# Editing a minibinder against a Streptomyces activator domain

The surface this binder covers is made of helices and the loops beside them, with exposed leucines and a valine lying among acidic and basic side chains. It belongs to a bacterial transcriptional activator domain-containing protein from an unclassified Streptomyces.

Target sequence: MATEAMQVDVHTFTETALGVVQGYGSPLPAHLPLGLLGGEDLLPGWDEDWVLLERERLRQLRLHALDALAETLVRQGKPALALEAAWASVRTEPLRESGHRVVVSVHLAEGNLSEAVHHYQAFRRLLNEELGVEPSPQFTRMLPVHRPGRALRDRP

Starting minibinder, 66 residues: MRKFSKKELEFIRRYLDYSFSDYAKEFIDEIEEEGGVTREEIEEFSKYDNDFLVLFYRVLRKLRSS

Every structure and binding outcome here comes from computation, with nothing measured. Each round edits the parent, meaning the best binder so far.

## Round 1: Arg14→Gln, Lys47→His, Arg58→His

Binder Arg14 rests on target Leu53, and Lys47 grazes target Ser136 and Pro137. Binder Arg58, on helix 4, forms a salt bridge with target Glu56 but lies close to the target's positive Arg59. How do these edits affect binding?

Unfavorably: predicted binding suffers, and no reliable pose emerges. Losing the salt bridge may outweigh any relief from repulsion, though the three edits cannot be separated.

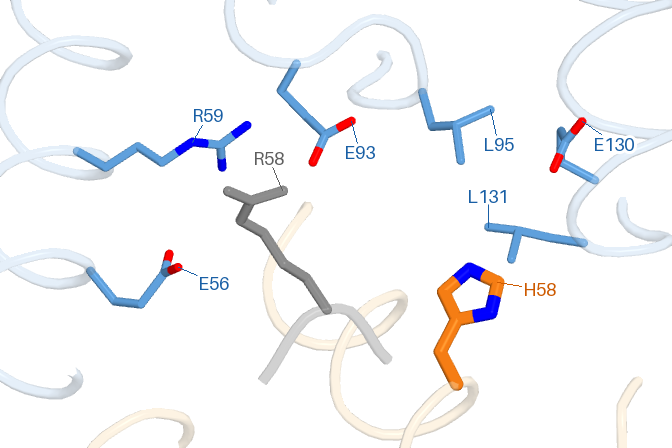
Arg58→His, overlaid on the parent's pose, with the old side chain gray, the new one orange, and target residues including Glu56, Arg59 and Glu93 blue. In every panel, a dashed line is a polar contact in that particular model; the text counts only contacts that most of the models share.

## Round 2: Leu53→Ser, Arg58→Tyr

Binder Leu53 brushes target Val133, while Arg58 pairs with target Glu56. Would serine and tyrosine be worth keeping?

No, predicted binding declines, and the binder's placement is uncertain. Tyrosine cannot replace the positive charge, and serine gives up nonpolar surface, so either may contribute.

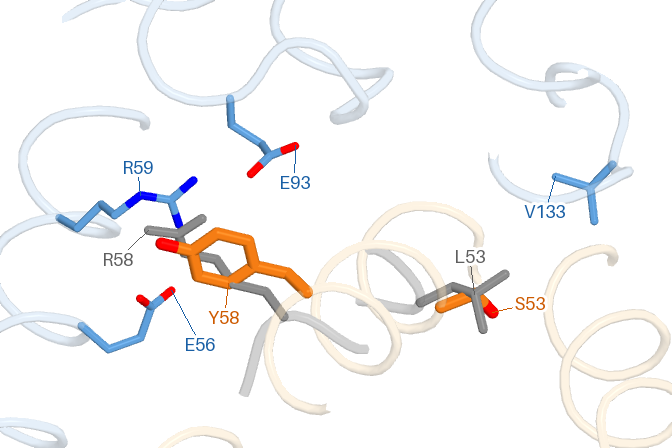
Arg58→Tyr and Leu53→Ser, with target Glu56, Arg59, Glu93 and Val133.

## Round 3: Ser46→Met, Val54→Arg, Arg58→Trp

Binder Ser46 meets target Val133, Val54 sits against target Glu93 and Leu95, and Arg58 bridges to target Glu56. Does enlarging all three improve or worsen binding?

It worsens predicted binding, leaving no trustworthy pose. Crowding is plausible. All three variants so far also remove Arg58, which suggests, without proving, that its charge matters.

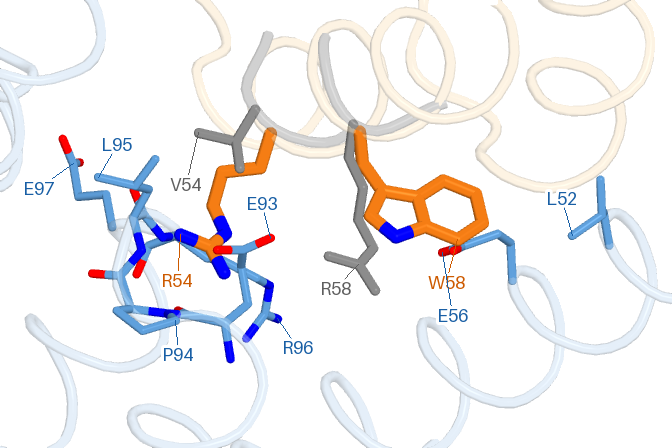
Arg58→Trp and Val54→Arg, overlaid on the parent's pose near target Glu56, Glu93 and Leu95.

## Round 4: Glu43→Arg

Glu43, on binder helix 3, only skims target Gly132 and Val133. Does the arginine variant bind more tightly than the parent?

Yes, it is predicted to bind more tightly, and it becomes the parent. Arg43 hydrogen-bonds to the backbone of target Gly132, probably because its long side chain offers donors that glutamate lacks. Binder Tyr18 also gains contact with target Gln60, and binder Val59 with target Glu56.

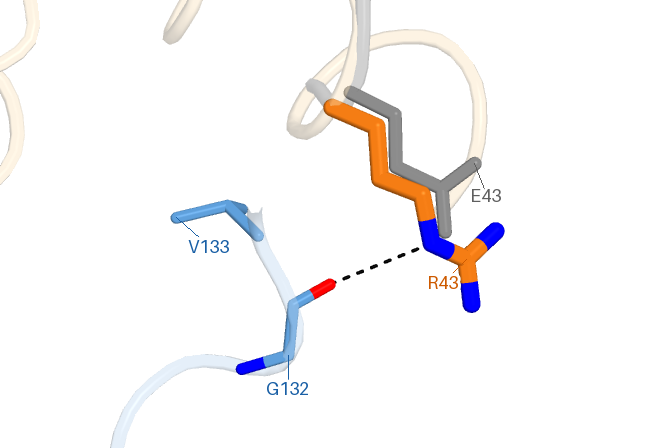
Glu43→Arg, with target Gly132 and Val133.

## Round 5: Tyr18→His, Leu55→Ile, Tyr57→Trp

Tyr18, in a binder loop, lies against target Arg57 and Gln60. On helix 4, Leu55 touches target Glu56 and Gln60, and Tyr57 covers target Leu131. What is the effect on binding?

Predicted binding suffers badly. Without a dependable pose the cause is unclear, although changes in ring size or branching could each upset a close fit.

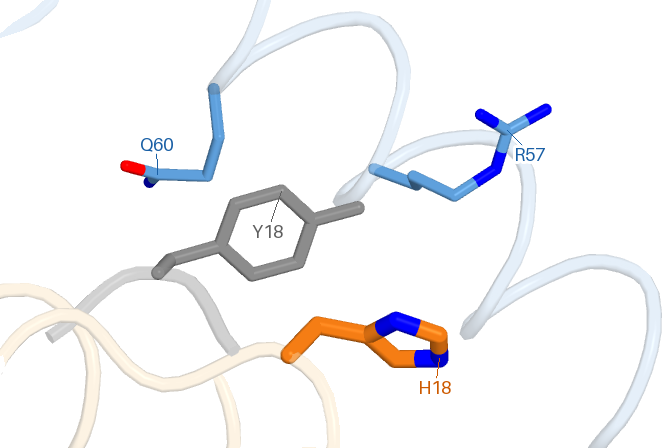
Tyr18→His, overlaid on the parent's pose beside target Arg57 and Gln60.

## Round 6: Tyr57→His

Binder Tyr57 lays its ring on target Leu131. Would histidine be worth adopting here?

No, modelled binding declines. His57 still touches that leucine, while binder Tyr18 loses target Gln60. This lone edit suggests that a smaller, more polar ring covers the leucine less well.

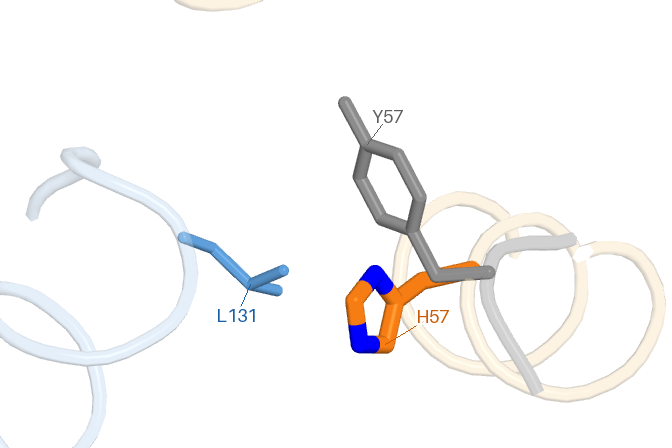
Tyr57→His, with target Leu131.

## Round 7: Phe11→Arg, Tyr18→Lys, Lys47→Ile

Phe11, on binder helix 1, contacts target Asp49 and Leu53. Tyr18 meets target Arg57 and Gln60, and Lys47 grazes target Ser136 and Pro137. Do these edits help or hurt binding?

They hurt predicted binding greatly, and the binder has no convincing placement. Trading two aromatic rings for charges probably costs packing, and Lys18 could be repelled by target Arg57.

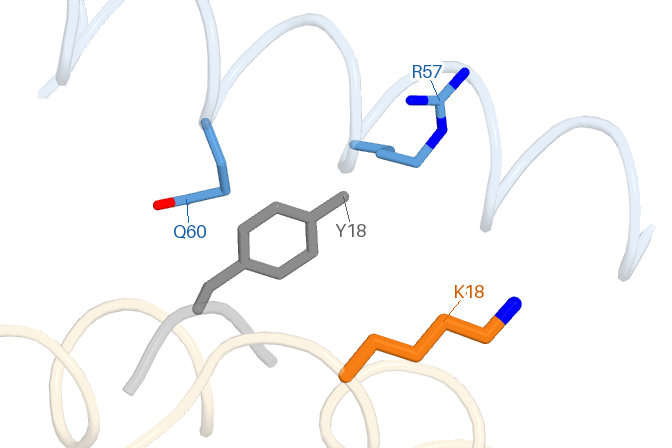
Tyr18→Lys, overlaid on the parent's pose beside target Arg57 and Gln60.

## Round 8: Leu53→Ile, Leu55→Val

Binder Leu53 just reaches target Val133, and Leu55 leans on target Glu56 and Gln60. Does this variant hold the target more tightly than the parent?

No, it is predicted to hold far less tightly, with no reliable pose. Both replacements branch next to the backbone and favor helices less than leucine does, which may disturb helix 4.

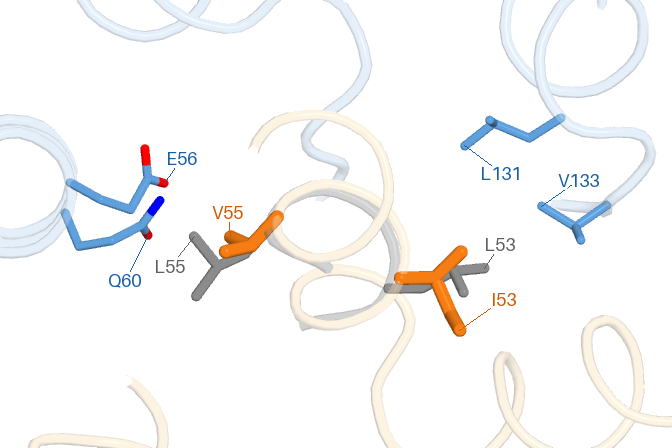
Leu55→Val and Leu53→Ile, with target Glu56, Gln60, Leu131 and Val133.

## Round 9: Tyr18→Phe, Asn50→Pro

Binder Tyr18 touches target Arg57 and Gln60. Asn50, early in helix 4, contacts target Glu97 and hydrogen-bonds to its backbone. How does binding respond?

Very favorably: predicted binding improves greatly, and both edits are carried forward. Phe18 keeps the old contacts and adds target Leu61 and His64. Pro50 stays against target Glu97 without the hydrogen bond. Binder Lys47 settles onto target Pro137, and binder Arg58 against target Glu56.

Removing the hydroxyl may let the ring occupy a less polar spot, while proline may steady the start of the helix. Neither edit is tested alone.

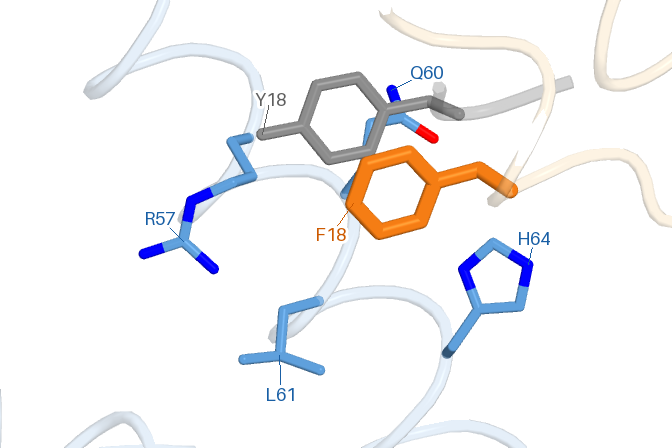
Tyr18→Phe, with target Arg57, Gln60, Leu61 and His64.

## Round 10: Arg14→Leu, Lys47→Tyr

Binder Arg14 lies along target Leu53, and Lys47 along target Pro137. Are these more hydrophobic replacements worth keeping?

No, computed binding declines sharply. Tyr47 retains the proline contact, but Leu14 finds no lasting partner, and binder Tyr15 loses a hydrogen bond to the backbone of target Leu53. Leucine may lack the reach, and shedding two positive charges could also matter.

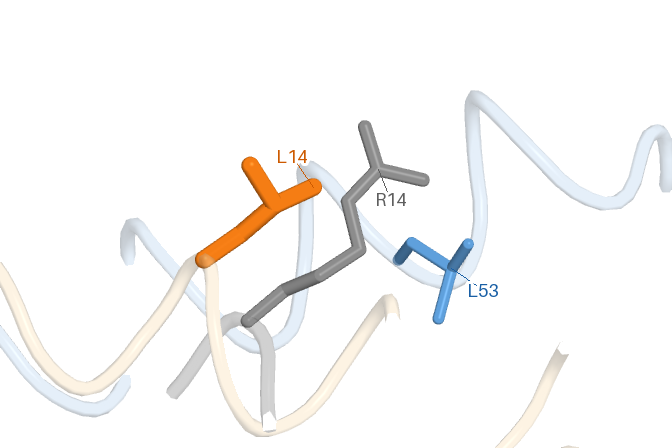
Arg14→Leu, with target Leu53.

## Round 11: Arg39→Gln, Leu55→His, Ser66→Asn

Arg39, on binder helix 3, touches target Pro156. Leu55 sits against target Glu56 and Gln60, and the terminal Ser66 has no regular partner. Does this combination improve or worsen binding?

It improves predicted binding, and all three edits join the parent. His55 keeps leucine's contacts and hydrogen-bonds to both polar partners, while Gln39 hydrogen-bonds to the backbone of target Leu131 and Gly132. Asn66 remains free.

Binder Tyr15, Asp17 and Phe20 gain target Leu52, Gln60 and Val21, respectively, while binder Phe11 and Tyr15 shed some earlier contacts. The new hydrogen bonds plausibly explain the gain, but no single edit can claim it.

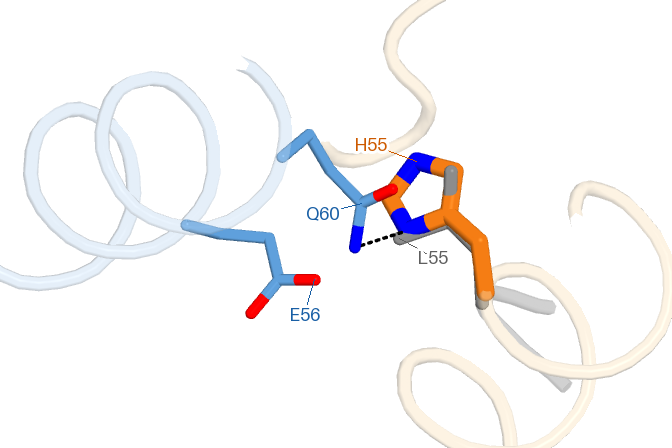
Leu55→His, with target Glu56 and Gln60.

## Round 12: Ser46→Ala, Lys47→Ala

On binder helix 3, Ser46 meets target Val133 and Lys47 meets target Pro137. Do two alanines give tighter binding than the parent's?

No, predicted binding is far weaker. Ala46 keeps its contact, but Ala47 only brushes target Ser136 and Pro137. Binder Phe11 gains target Leu53, while binder Tyr15, Asp17 and Phe20 lose their newest contacts. Lysine's long chain may help brace the whole binder.

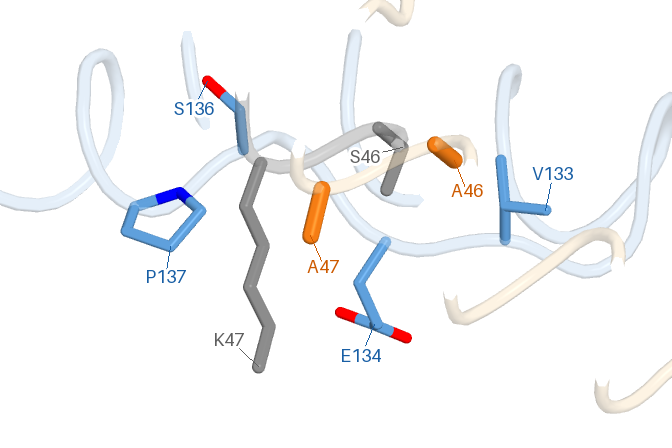
Ser46→Ala and Lys47→Ala, with target Val133, Glu134, Ser136 and Pro137.

## Round 13: Phe20→Ile, Leu53→Met

Phe20, in a binder loop, nestles against target Val21, Leu61 and His64, and binder Leu53 now rests on target Val133. What do these edits do to binding?

Modelled binding suffers heavily. Neither new side chain keeps a steady contact, and binder Tyr15 and Asp17 lose target Leu52 and Gln60. Both replacements are hydrophobic, so shape appears to matter at one or both sites.

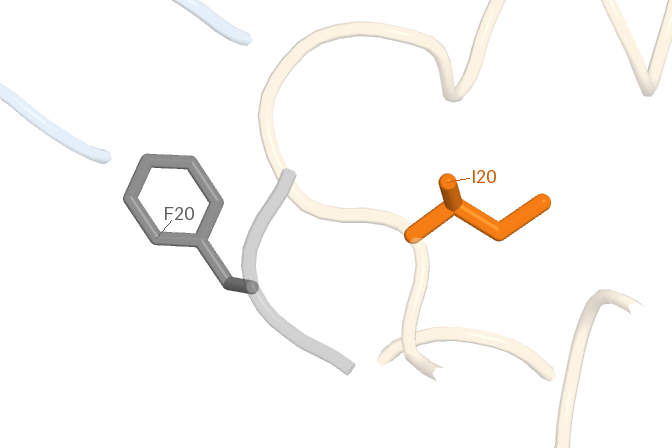
Phe20→Ile, with the parent overlaid on the new pose and no target residue near enough to draw.

## Round 14: Val54→Ala

Val54, on binder helix 4, fits against target Glu93 and Leu95. Would alanine be worth keeping?

No, predicted binding declines. Ala54 touches target Leu95 and Arg96, and binder Arg58 gains a salt bridge with target Glu93. However, binder Asp17 loses target Gln60, and binder Phe20 loses target Val21 and Leu61. The smaller side chain may let the binder tilt at that loop's expense.

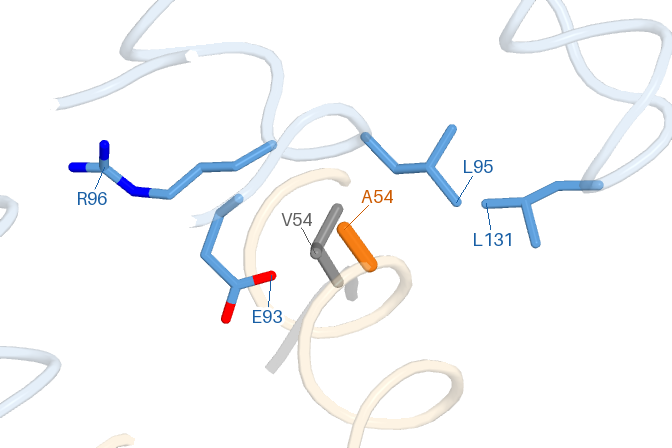
Val54→Ala, with target Glu93, Leu95, Arg96 and Leu131.

## Round 15: Phe20→Tyr, Arg43→His

Binder Phe20 contacts target Val21, Leu61 and His64, while Arg43 by now only skims target Gly132 and Val133. Do these edits strengthen or weaken binding?

They weaken predicted binding greatly. Tyr20 has no stable contact and His43 hardly reaches target Val133, though binder Phe18 picks up target Gln60 and Leu61. The added hydroxyl may fit poorly in that largely nonpolar patch, but losing Arg43 could contribute too.

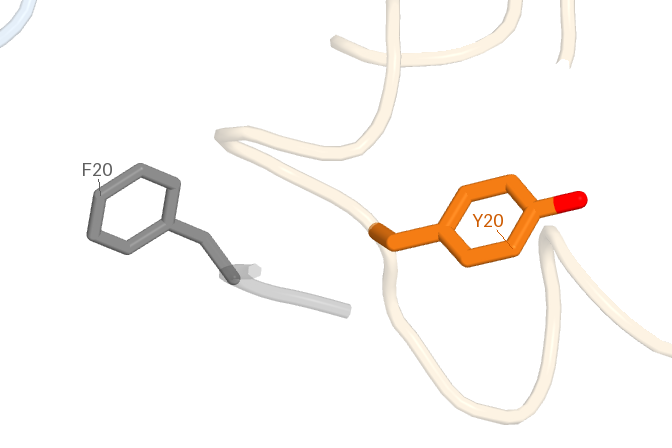
Phe20→Tyr, with the parent overlaid on the new pose and no target residue within drawing range.

## Round 16: Tyr15→Gln, Pro50→Trp

Tyr15, on binder helix 1, covers target Leu52 and Leu53, and Pro50 abuts target Glu97. Does this variant bind more tightly than the parent?

No, far less tightly in the prediction, and its pose is unresolved. Glutamine probably covers the leucines poorly, while tryptophan replaces a compact, rigid residue with bulk that may not fit.

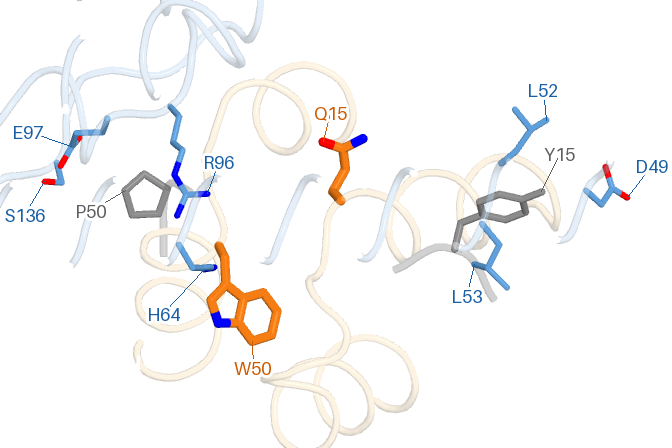
Tyr15→Gln and Pro50→Trp, overlaid on the parent's pose near target Leu52, Leu53, Arg96 and Glu97.

## Round 17: Ile28→Val, Glu34→Gln, Lys47→Ala

Ile28 and Glu34, on binder helix 2, make no lasting target contact, whereas Lys47 rests on target Pro137. How would you characterize the effect on binding?

It is strongly unfavorable in the prediction. Val28 and Gln34 stay off the target, and Ala47 merely grazes target Ser136 and Pro137. Binder Phe11 gains contacts as binder Tyr15, Asp17 and Phe20 lose some, echoing round 12. That points to the shared Lys47→Ala, although the helix 2 edits could affect the binder's fold.

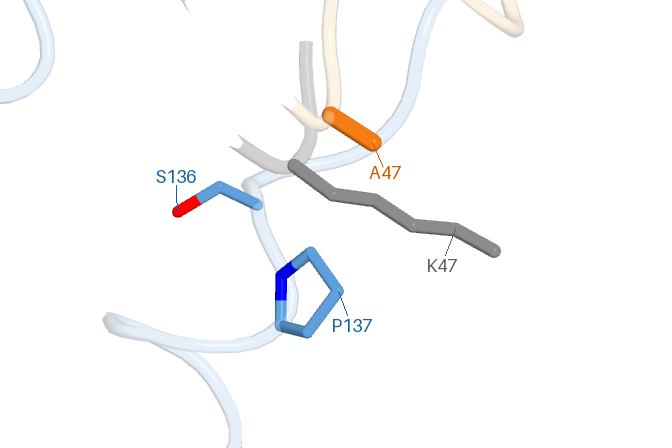
Lys47→Ala, with target Ser136 and Pro137.

## What the target wants from a binder

The best design comes from round 11 and is predicted to bind far better than the start, in a confidently modelled pose. It carries Tyr18→Phe, Arg39→Gln, Glu43→Arg, Asn50→Pro, Leu55→His and Ser66→Asn.

Final sequence: MRKFSKKELEFIRRYLDFSFSDYAKEFIDEIEEEGGVTQEEIREFSKYDPDFLVHFYRVLRKLRSN

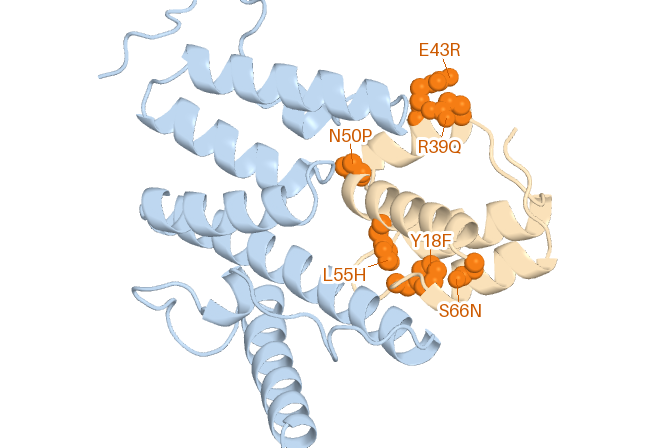
The final complex, with the target pale blue, the binder pale orange, and side chains that differ from the start as orange spheres.

The predictions favor an interface centered on binder helix 4. Its packing positions suit a compact Pro50 against target Glu97, Leu53 against target Val133, a valine at 54 against target Glu93 and Leu95, and a tyrosine ring at 57 over target Leu131. Its polar positions match their partners: His55 hydrogen-bonds to target Glu56 and Gln60, and the positive Arg58 pairs with target Glu56. Binder Asp51, never edited, forms a salt bridge with target Arg96 and hydrogen bonds to target Glu97 and Ser98.

On one flank, the predictions favor aromatic rings, with binder Tyr15 over target Leu52 and Leu53, and binder Phe20 against target Val21, Leu61 and His64. On the other, they favor a hydrogen-bonding Gln39, a small Ser46 and a long Lys47 along the target stretch from Leu131 to Pro137. Binder Phe18 and Arg43 arrive with predicted gains, though neither is a main contact in the final pose.

The predictions disfavor shrinking binder Val54 or putting histidine at 57, each tested alone. Combined edits also caution against removing Arg58 or Lys47, replacing Tyr15 or Phe20, putting charges at 11 and 18, and branching next to the backbone at 53 or 55.